# Reading a minibinder interface on a tRNA-binding domain

An arginine on a surface loop marks this site, with acidic residues and several leucines nearby. The target is the tRNA-binding domain of the phenylalanine--tRNA ligase beta subunit from Xylella fastidiosa, and the binder is a 92-residue minibinder. All structures and binding effects here are computed, not measured.

Target sequence: GEALDLILVARIVNVVPHPESDLLQICQVDVAQDTLLQIVCGASNVRPGLVVPLALLGAKIGALTIKSTTLRGIESNGMLCSAKELGLDTEASGLMELPEDAPIGTPLA

Starting binder: METRAERRMRLREEIVEDYRNILHEMDEEVGERVRELKRELREAEEGGGGDPEELRREIAALRKILNILDAFIFSVPEFADELARILKELDQ

Folding the sequences together gives this model.
């Protein structure tokens, strides 16, 4: 449905630590648009080159609507998703890893 | 008039949003306190007042609290899913 239309195949291009967090990393994420999206993420498998589902602003993940937020001065404009968050697995942790050749910028469904 | 199922869904959405907002507020508060303590530490190390060792211990403790709060923020979708599961048992 419309919720899955806002979840896109994306690639993490760059990862740097959040300056005020031991857990969080600041990701620049490619969704085949002119600009990269900045996403703050705490998942353990975050790394450059990883292809993952990205929930755009307005996407609904369960009862949560994805909104732009700021985490100690760093803006985050979407959510990188695990398979558990998408309801595709009950025990997965970390981001859902998609094939490297998945078509960036296309809806996950 | 709102059905019972619609009221439960609205309650779930409200609880999830309140939980998320509270976590972000606490995260911002603790983060600001760490920044204040870092300023105090710099002053103590430059010969000002304060105990640098105690300030370092406080900063380290608060950073651990921030790690917990950050992790809870990341767990909000899972929390929302659990609430939905519990409430769905009441629907036909």
């Amino acid at each position: 449905g419309e919720a899955l239309d806002l979840i896109l195949v994306a690639r993490i291009v760059n990862v740097v630590p959040h300056p005020e967090s031991d857990l969080l990393q600041i990701c620049q994420v490619d969704v085949a648009q002119d600009t990269l999206l900045q996403i703050v993420c705490g998942a353990s498998n975050v790394r450059p080159g990883l292809v993952v589902p990205l929930a755009l602003l307005g996407a609904k993940i369960g009862a949560l609507t994805i909104k732009s937020t700021t985490l100690r001065g760093i803006e985050s404009n979407g959510m990188l998703c695990s398979a558990k968050e998408l309801g595709l697995d009950t025990e997965a942790s970390g981001l859902m890893e998609l094939p490297e050749d998945a078509p960036i910028g296309t809806p996950l469904a | 008039m709102e059905t019972r199922a619609e009221r439960r869904m609205r309650l779930r959405e409200e609880i999830v949003e309140d939980y998320r907002n509270i976590l972000h507020e606490m995260d911002e508060e603790v983060g600001e306190r760490v920044r204040e303590l870092k300023r105090e530490l710099r002053e103590a190390e430059e010969g000002g007042g304060g105990d640098p060792e105690e300030l370092r211990r406080e900063i380290a403790a608060l950073r651990k609290i921030l790690n917990i709060l950050d992790a809870f923020i990341f767990s909000v979708p899972e929390f929302a899913d659990e609430l939905a599961r519990i409430l769905k048992e009441l629907d036909q």

Each candidate carries one mutation in the binder and is ranked against the incumbent, the best design so far.

## 1. V16Y

V16, on binder helix 1, grazes target A63. Is V16Y a predicted gain, loss, or wash?

A loss, so the starting design stays. The candidate cannot be placed reliably on the target, perhaps because the aromatic ring needs more room than valine.

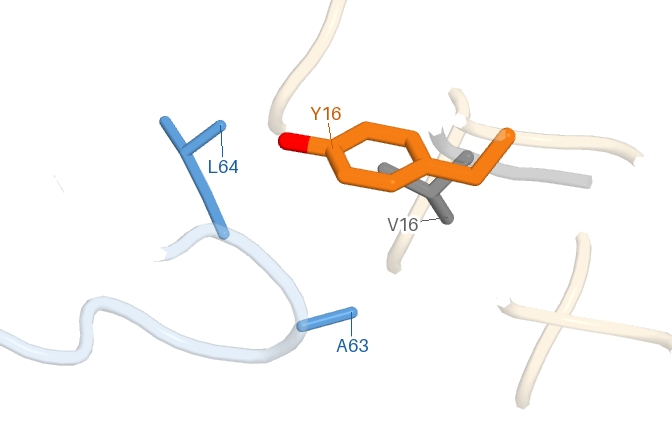
V16Y near target A63 and L64, with the old side chain gray, the new one orange and target residues blue. Throughout, dashed lines are the polar contacts of just the one model drawn; a bond that most other predictions lack is treated as absent in the text.

## 2. A80L

A80, on binder helix 2, rests against target A63. Does A80L improve predicted binding?

No, it makes it worse. No convincing complex emerges, which suggests that the helix comes too close to this target loop to fit a leucine.

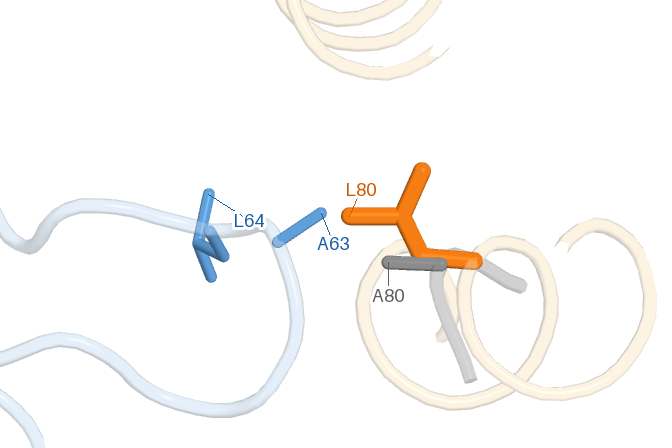
A80L beside target A63 and L64.

## 3. R12N

Binder R12, on helix 1, also lies against target A63. If we make R12N, do we lose predicted affinity?

No, it is kept, though the incumbent stays. Asparagine only brushes A63, while binder E13 and V16 settle against target A63 and L64 respectively, possibly compensating.

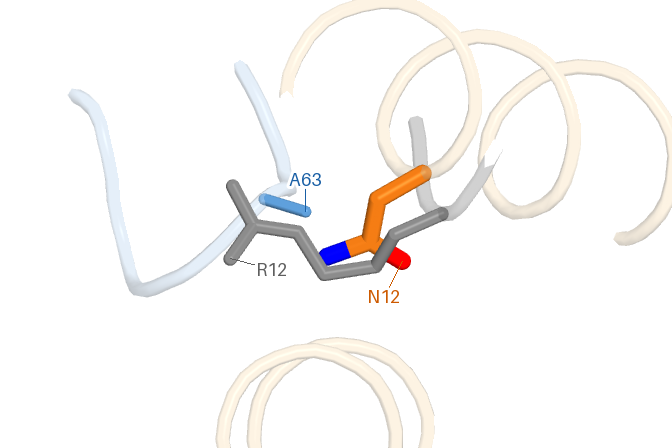
R12N beside target A63.

## 4. A71L

Binder A71, on helix 2, just reaches target L23. Is A71L predicted to bind worse than the incumbent?

No, they are comparable, and the mutation is not kept. Leucine makes fuller contact with L23, but binder N67 loses its hydrogen bond to the backbone of target D22. The effects may cancel.

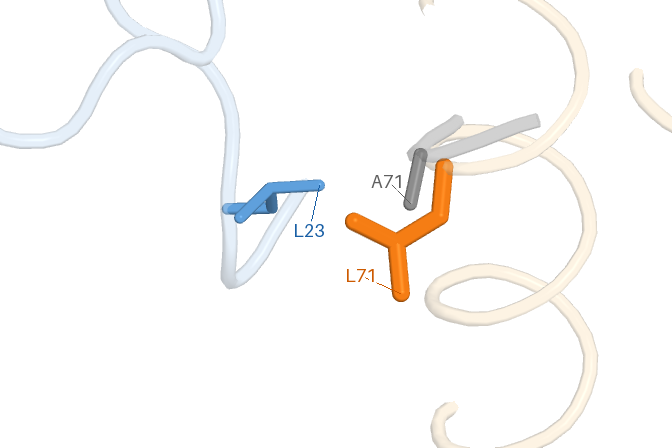
A71L beside target L23.

## 5. A71P

The same alanine, lightly touching target L23, now becomes proline. Would A71P be expected to bind any differently from the incumbent?

Yes, more weakly, with no dependable placement on the target. Since leucine fits here, the likely trouble is the backbone: proline lacks the amide hydrogen that a helix needs.

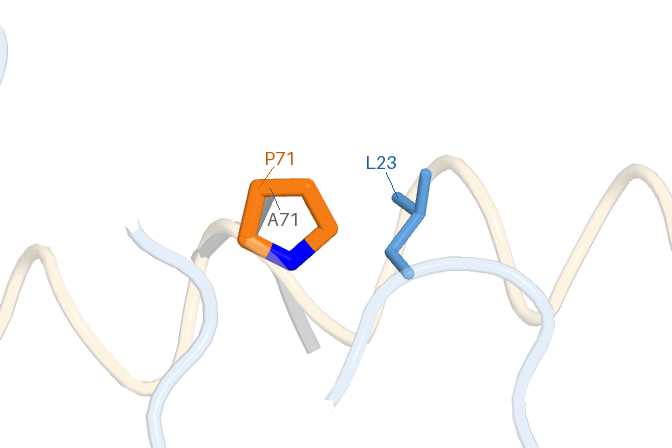
A71P beside target L23.

## 6. E78D

Binder E78, on helix 2, forms a salt bridge with target K84. What is the predicted binding outcome of E78D?

No meaningful shift, so E78 stays. Aspartate keeps the bridge, probably because the flexible lysine can meet a shorter acid.

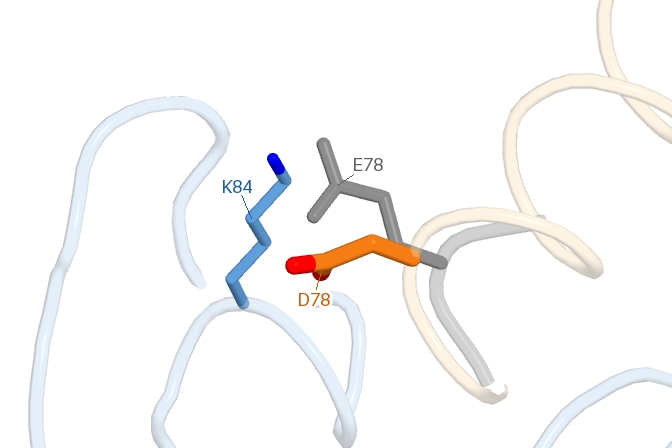
E78D beside target K84.

## 7. D70M

Binder D70, on helix 2, hydrogen-bonds to target S21, leans on target L24 and forms a salt bridge with the loop arginine, target R72. Is D70M a computed gain, loss, or wash?

A loss. The bound arrangement becomes uncertain, plausibly because methionine offers nonpolar surface but cannot replace the carboxylate's polar interactions.

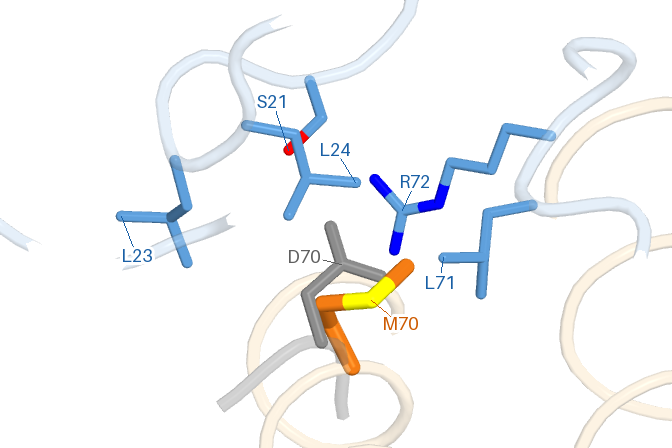
D70M among target S21, L23, L24, L71 and R72.

## 8. D70E

D70E keeps the negative charge where aspartate meets target S21, L24 and R72. Does it improve modelled binding?

No, it makes it worse, and no trustworthy complex results. Charge alone seems insufficient, as one extra methylene may push the carboxylate out of register with its partners.

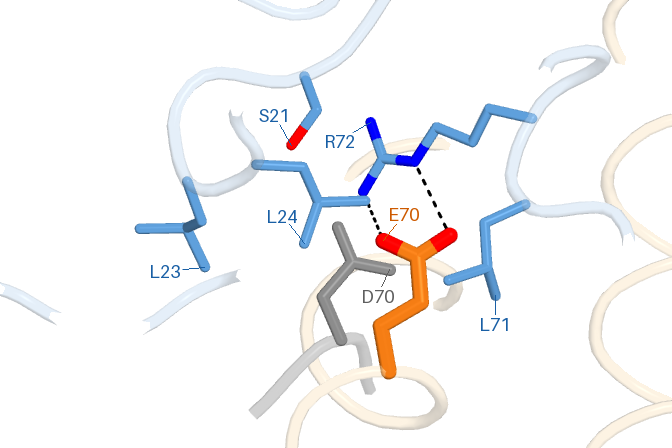
D70E among target S21, L23, L24, L71 and R72.

## 9. L66A

Binder L66, on helix 2, lies against target R72. If we make L66A, do we lose predicted affinity?

Yes, it falls, and the binder's position becomes unclear. Leucine probably braces the arginine for its salt bridges, a job for which alanine is too short.

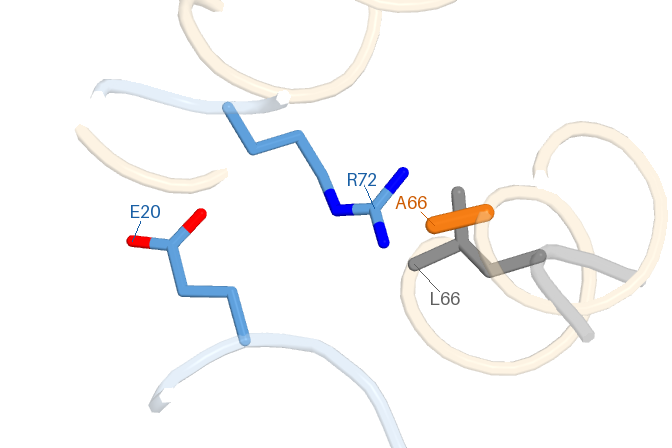
L66A near target E20 and R72.

## 10. V76I

Binder V76, on helix 2, skims target L64. Is V76I computed to bind worse than the incumbent?

No, they are comparable, and valine stays. Isoleucine sits more snugly on L64, while binder F74 trades contact with target L24 for target A43. The packing seems to shift without net benefit.

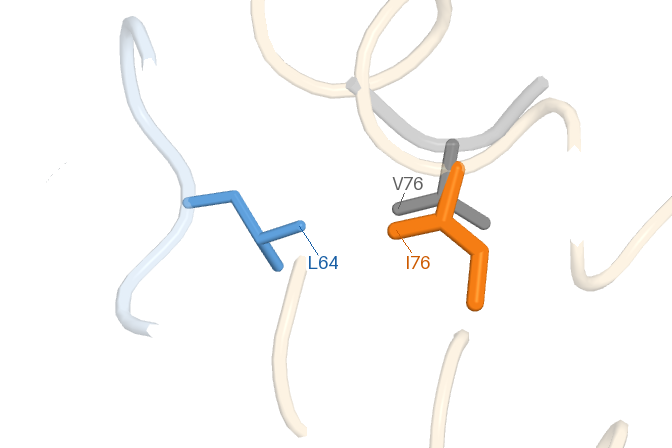
V76I beside target L64.

## 11. D27W

Binder D27, on helix 1, makes another salt bridge to target R72. Would D27W be expected to bind any differently from the incumbent?

Yes, far more weakly, with no credible bound arrangement. Tryptophan removes a charge partner from the arginine and adds a large ring, and either could be responsible.

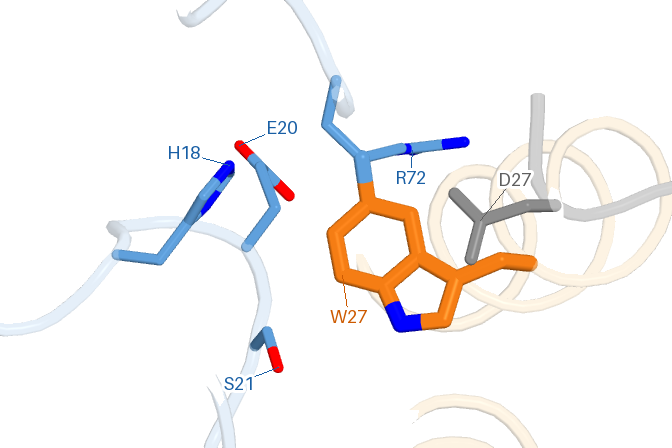
D27W among target H18, E20, S21 and R72.

## 12. D81M

Binder D81, on helix 2, makes only glancing contact with target G62, K84 and E85. What is the predicted binding outcome of D81M?

A large improvement, and this candidate becomes the incumbent. Methionine nestles against target I61 and E85. Binder V16 and A80 now engage target L64, and A80 gains a backbone-to-backbone hydrogen bond with target A63. Replacing an acid near E85 with a flexible nonpolar chain probably relieves repulsion and lets the helix seat more closely.

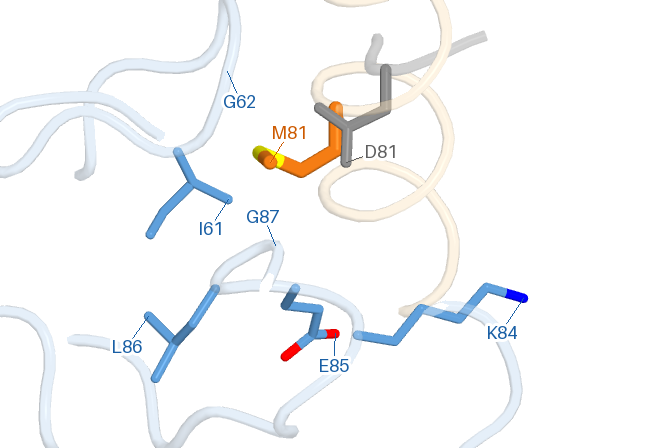
D81M among target I61, G62, K84, E85, L86 and G87.

## 13. L11K

Binder L11, on helix 1, has no lasting contact with the target. Added to D81M, is L11K a predicted gain, loss, or wash?

A gain, making L11K+D81M the incumbent. Lysine has no steady partner on the target either, although binder M81 now also reaches target L86 and G87. The effect appears indirect, and the contacts do not reveal its route.

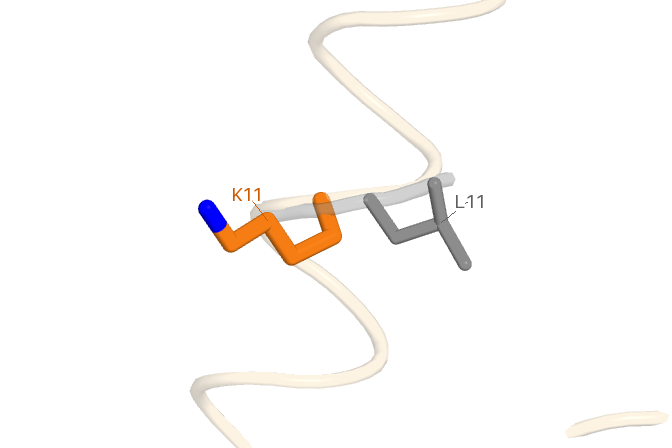
L11K, with no target residue close enough to be drawn.

## 14. N67K

Binder N67, on helix 2, sits against target D22 and hydrogen-bonds to its side chain and backbone. If we make N67K, do we lose computed affinity?

No, it is kept, and the incumbent stands. Lysine only brushes target D22 and L23. The hydrogen bonds may be worth little, or loose attraction to the acid may offset their loss.

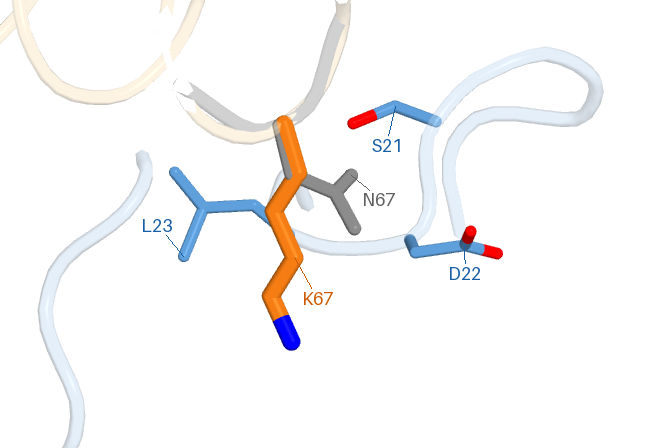
N67K near target S21, D22 and L23.

## 15. E28D

Binder E28, on helix 1, rests on target R72 and hydrogen-bonds to its backbone. Is E28D predicted to bind worse than the incumbent?

No, they are comparable, so E28 stays. Aspartate gives up both contacts and just grazes target T70, suggesting that not every contact with the arginine matters equally.

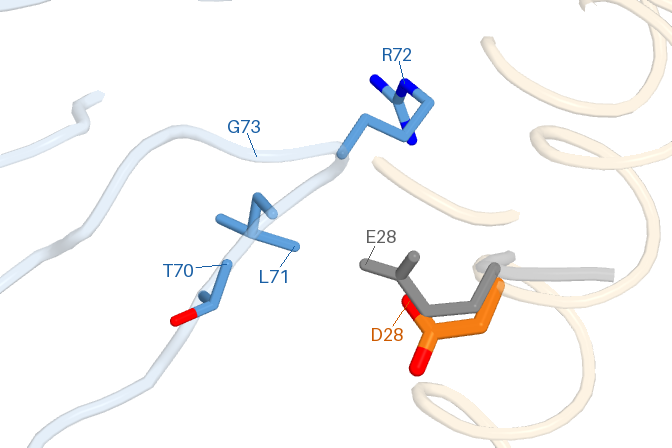
E28D near target T70, L71, R72 and G73.

## 16. R12A

In the incumbent, binder R12 only skims target A63. Would R12A be expected to bind any differently?

Yes, more strongly, and the mutation is carried forward. Alanine touches A63 just as lightly, so the contacts do not explain the gain. Its strong preference for helices might help, which would fit the neutral result for asparagine, though R12N is tested in a different background.

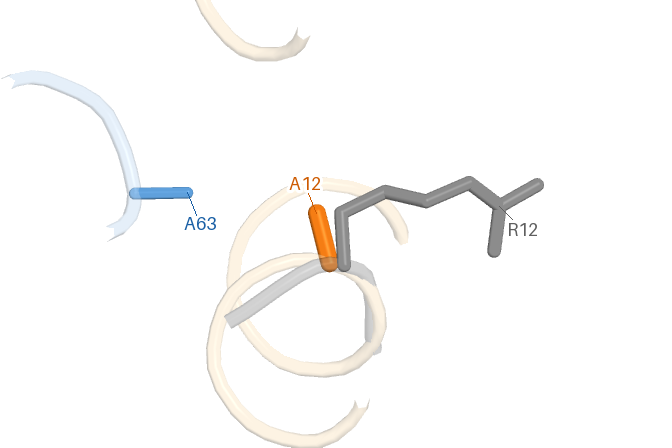
R12A beside target A63.

## 17. R63K

Binder R63, on helix 2, forms a salt bridge with target D22. What is the computed binding outcome of R63K?

No meaningful shift, and R63 stays. Lysine makes no steady target contact, binder N67 loses a hydrogen bond to D22, and binder R35 no longer rests on target E20. These contacts seem to contribute little, perhaps because water competes for the polar groups.

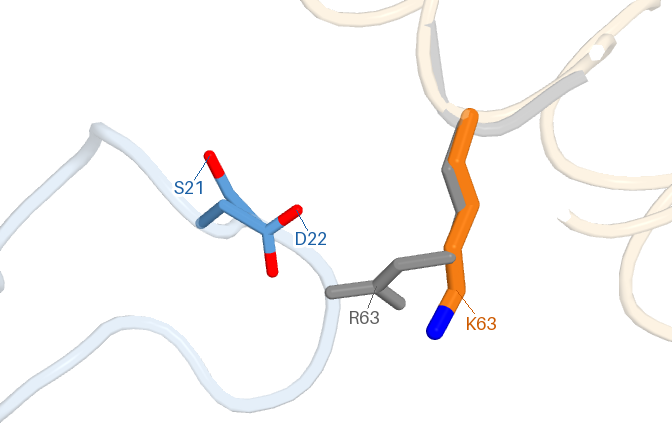
R63K near target S21 and D22.

## 18. V16F

Binder V16 now fits against target A63 and L64. Is V16F a predicted gain, loss, or wash?

A loss, so valine stays. Phenylalanine loses L64 and only grazes A63, which binder M9 now contacts. As with tyrosine, the ring is probably too bulky for this spot.

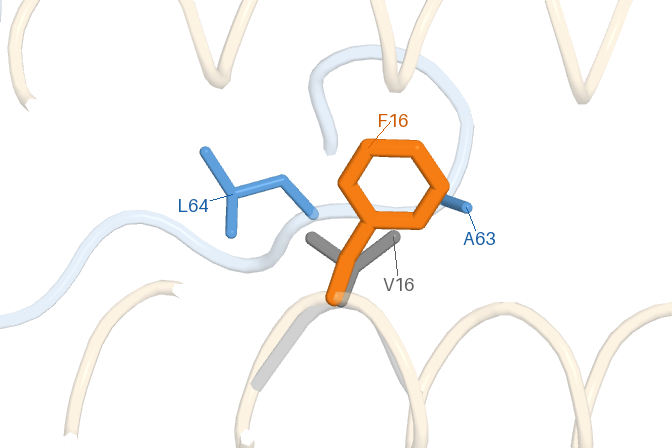
V16F near target A63 and L64.

## The highest-ranked design

The best design is L11K+R12A+D81M. Its interface is modelled with confidence, and its predicted binding is far better than that of the start.

Final binder: METRAERRMRKAEEIVEDYRNILHEMDEEVGERVRELKRELREAEEGGGGDPEELRREIAALRKILNILDAFIFSVPEFAMELARILKELDQ

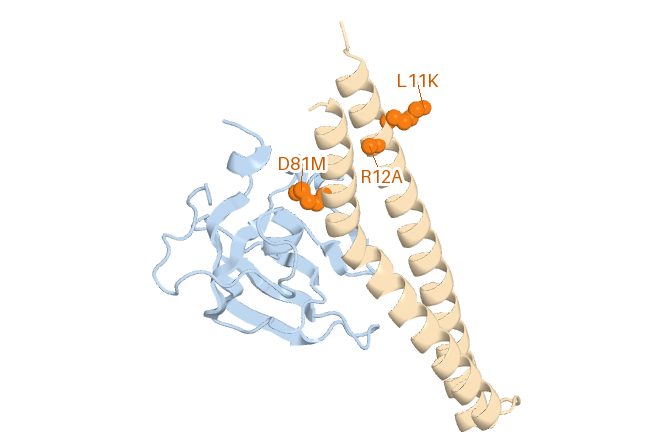
The whole final complex, with the target pale blue, the binder pale orange and the side chains of L11K+R12A+D81M as orange spheres.

## What this target wants

Around target R72, the predictions favor aspartates at binder positions 27 and 70, with a substantial nonpolar side chain such as leucine at 66. At 70, even glutamate is a poor substitute.

Along target I61 to L64, they favor a flexible nonpolar residue, methionine, at binder position 81, with compact valine at 16 and alanine at 80. Binder F74 and P77 also make nonpolar contacts in the final model, but no candidate tests their worth. Lysine at 11 and alanine at 12 help predicted binding, apparently indirectly.

Binder positions 28, 63, 67, 76 and 78 tolerate the substitutions tried, so a contact gained or lost need not change the ranking. The predictions argue against aromatic rings at 16, leucine's bulk at 80, proline at 71, trimming L66, and replacing either aspartate that pairs with the target's arginine.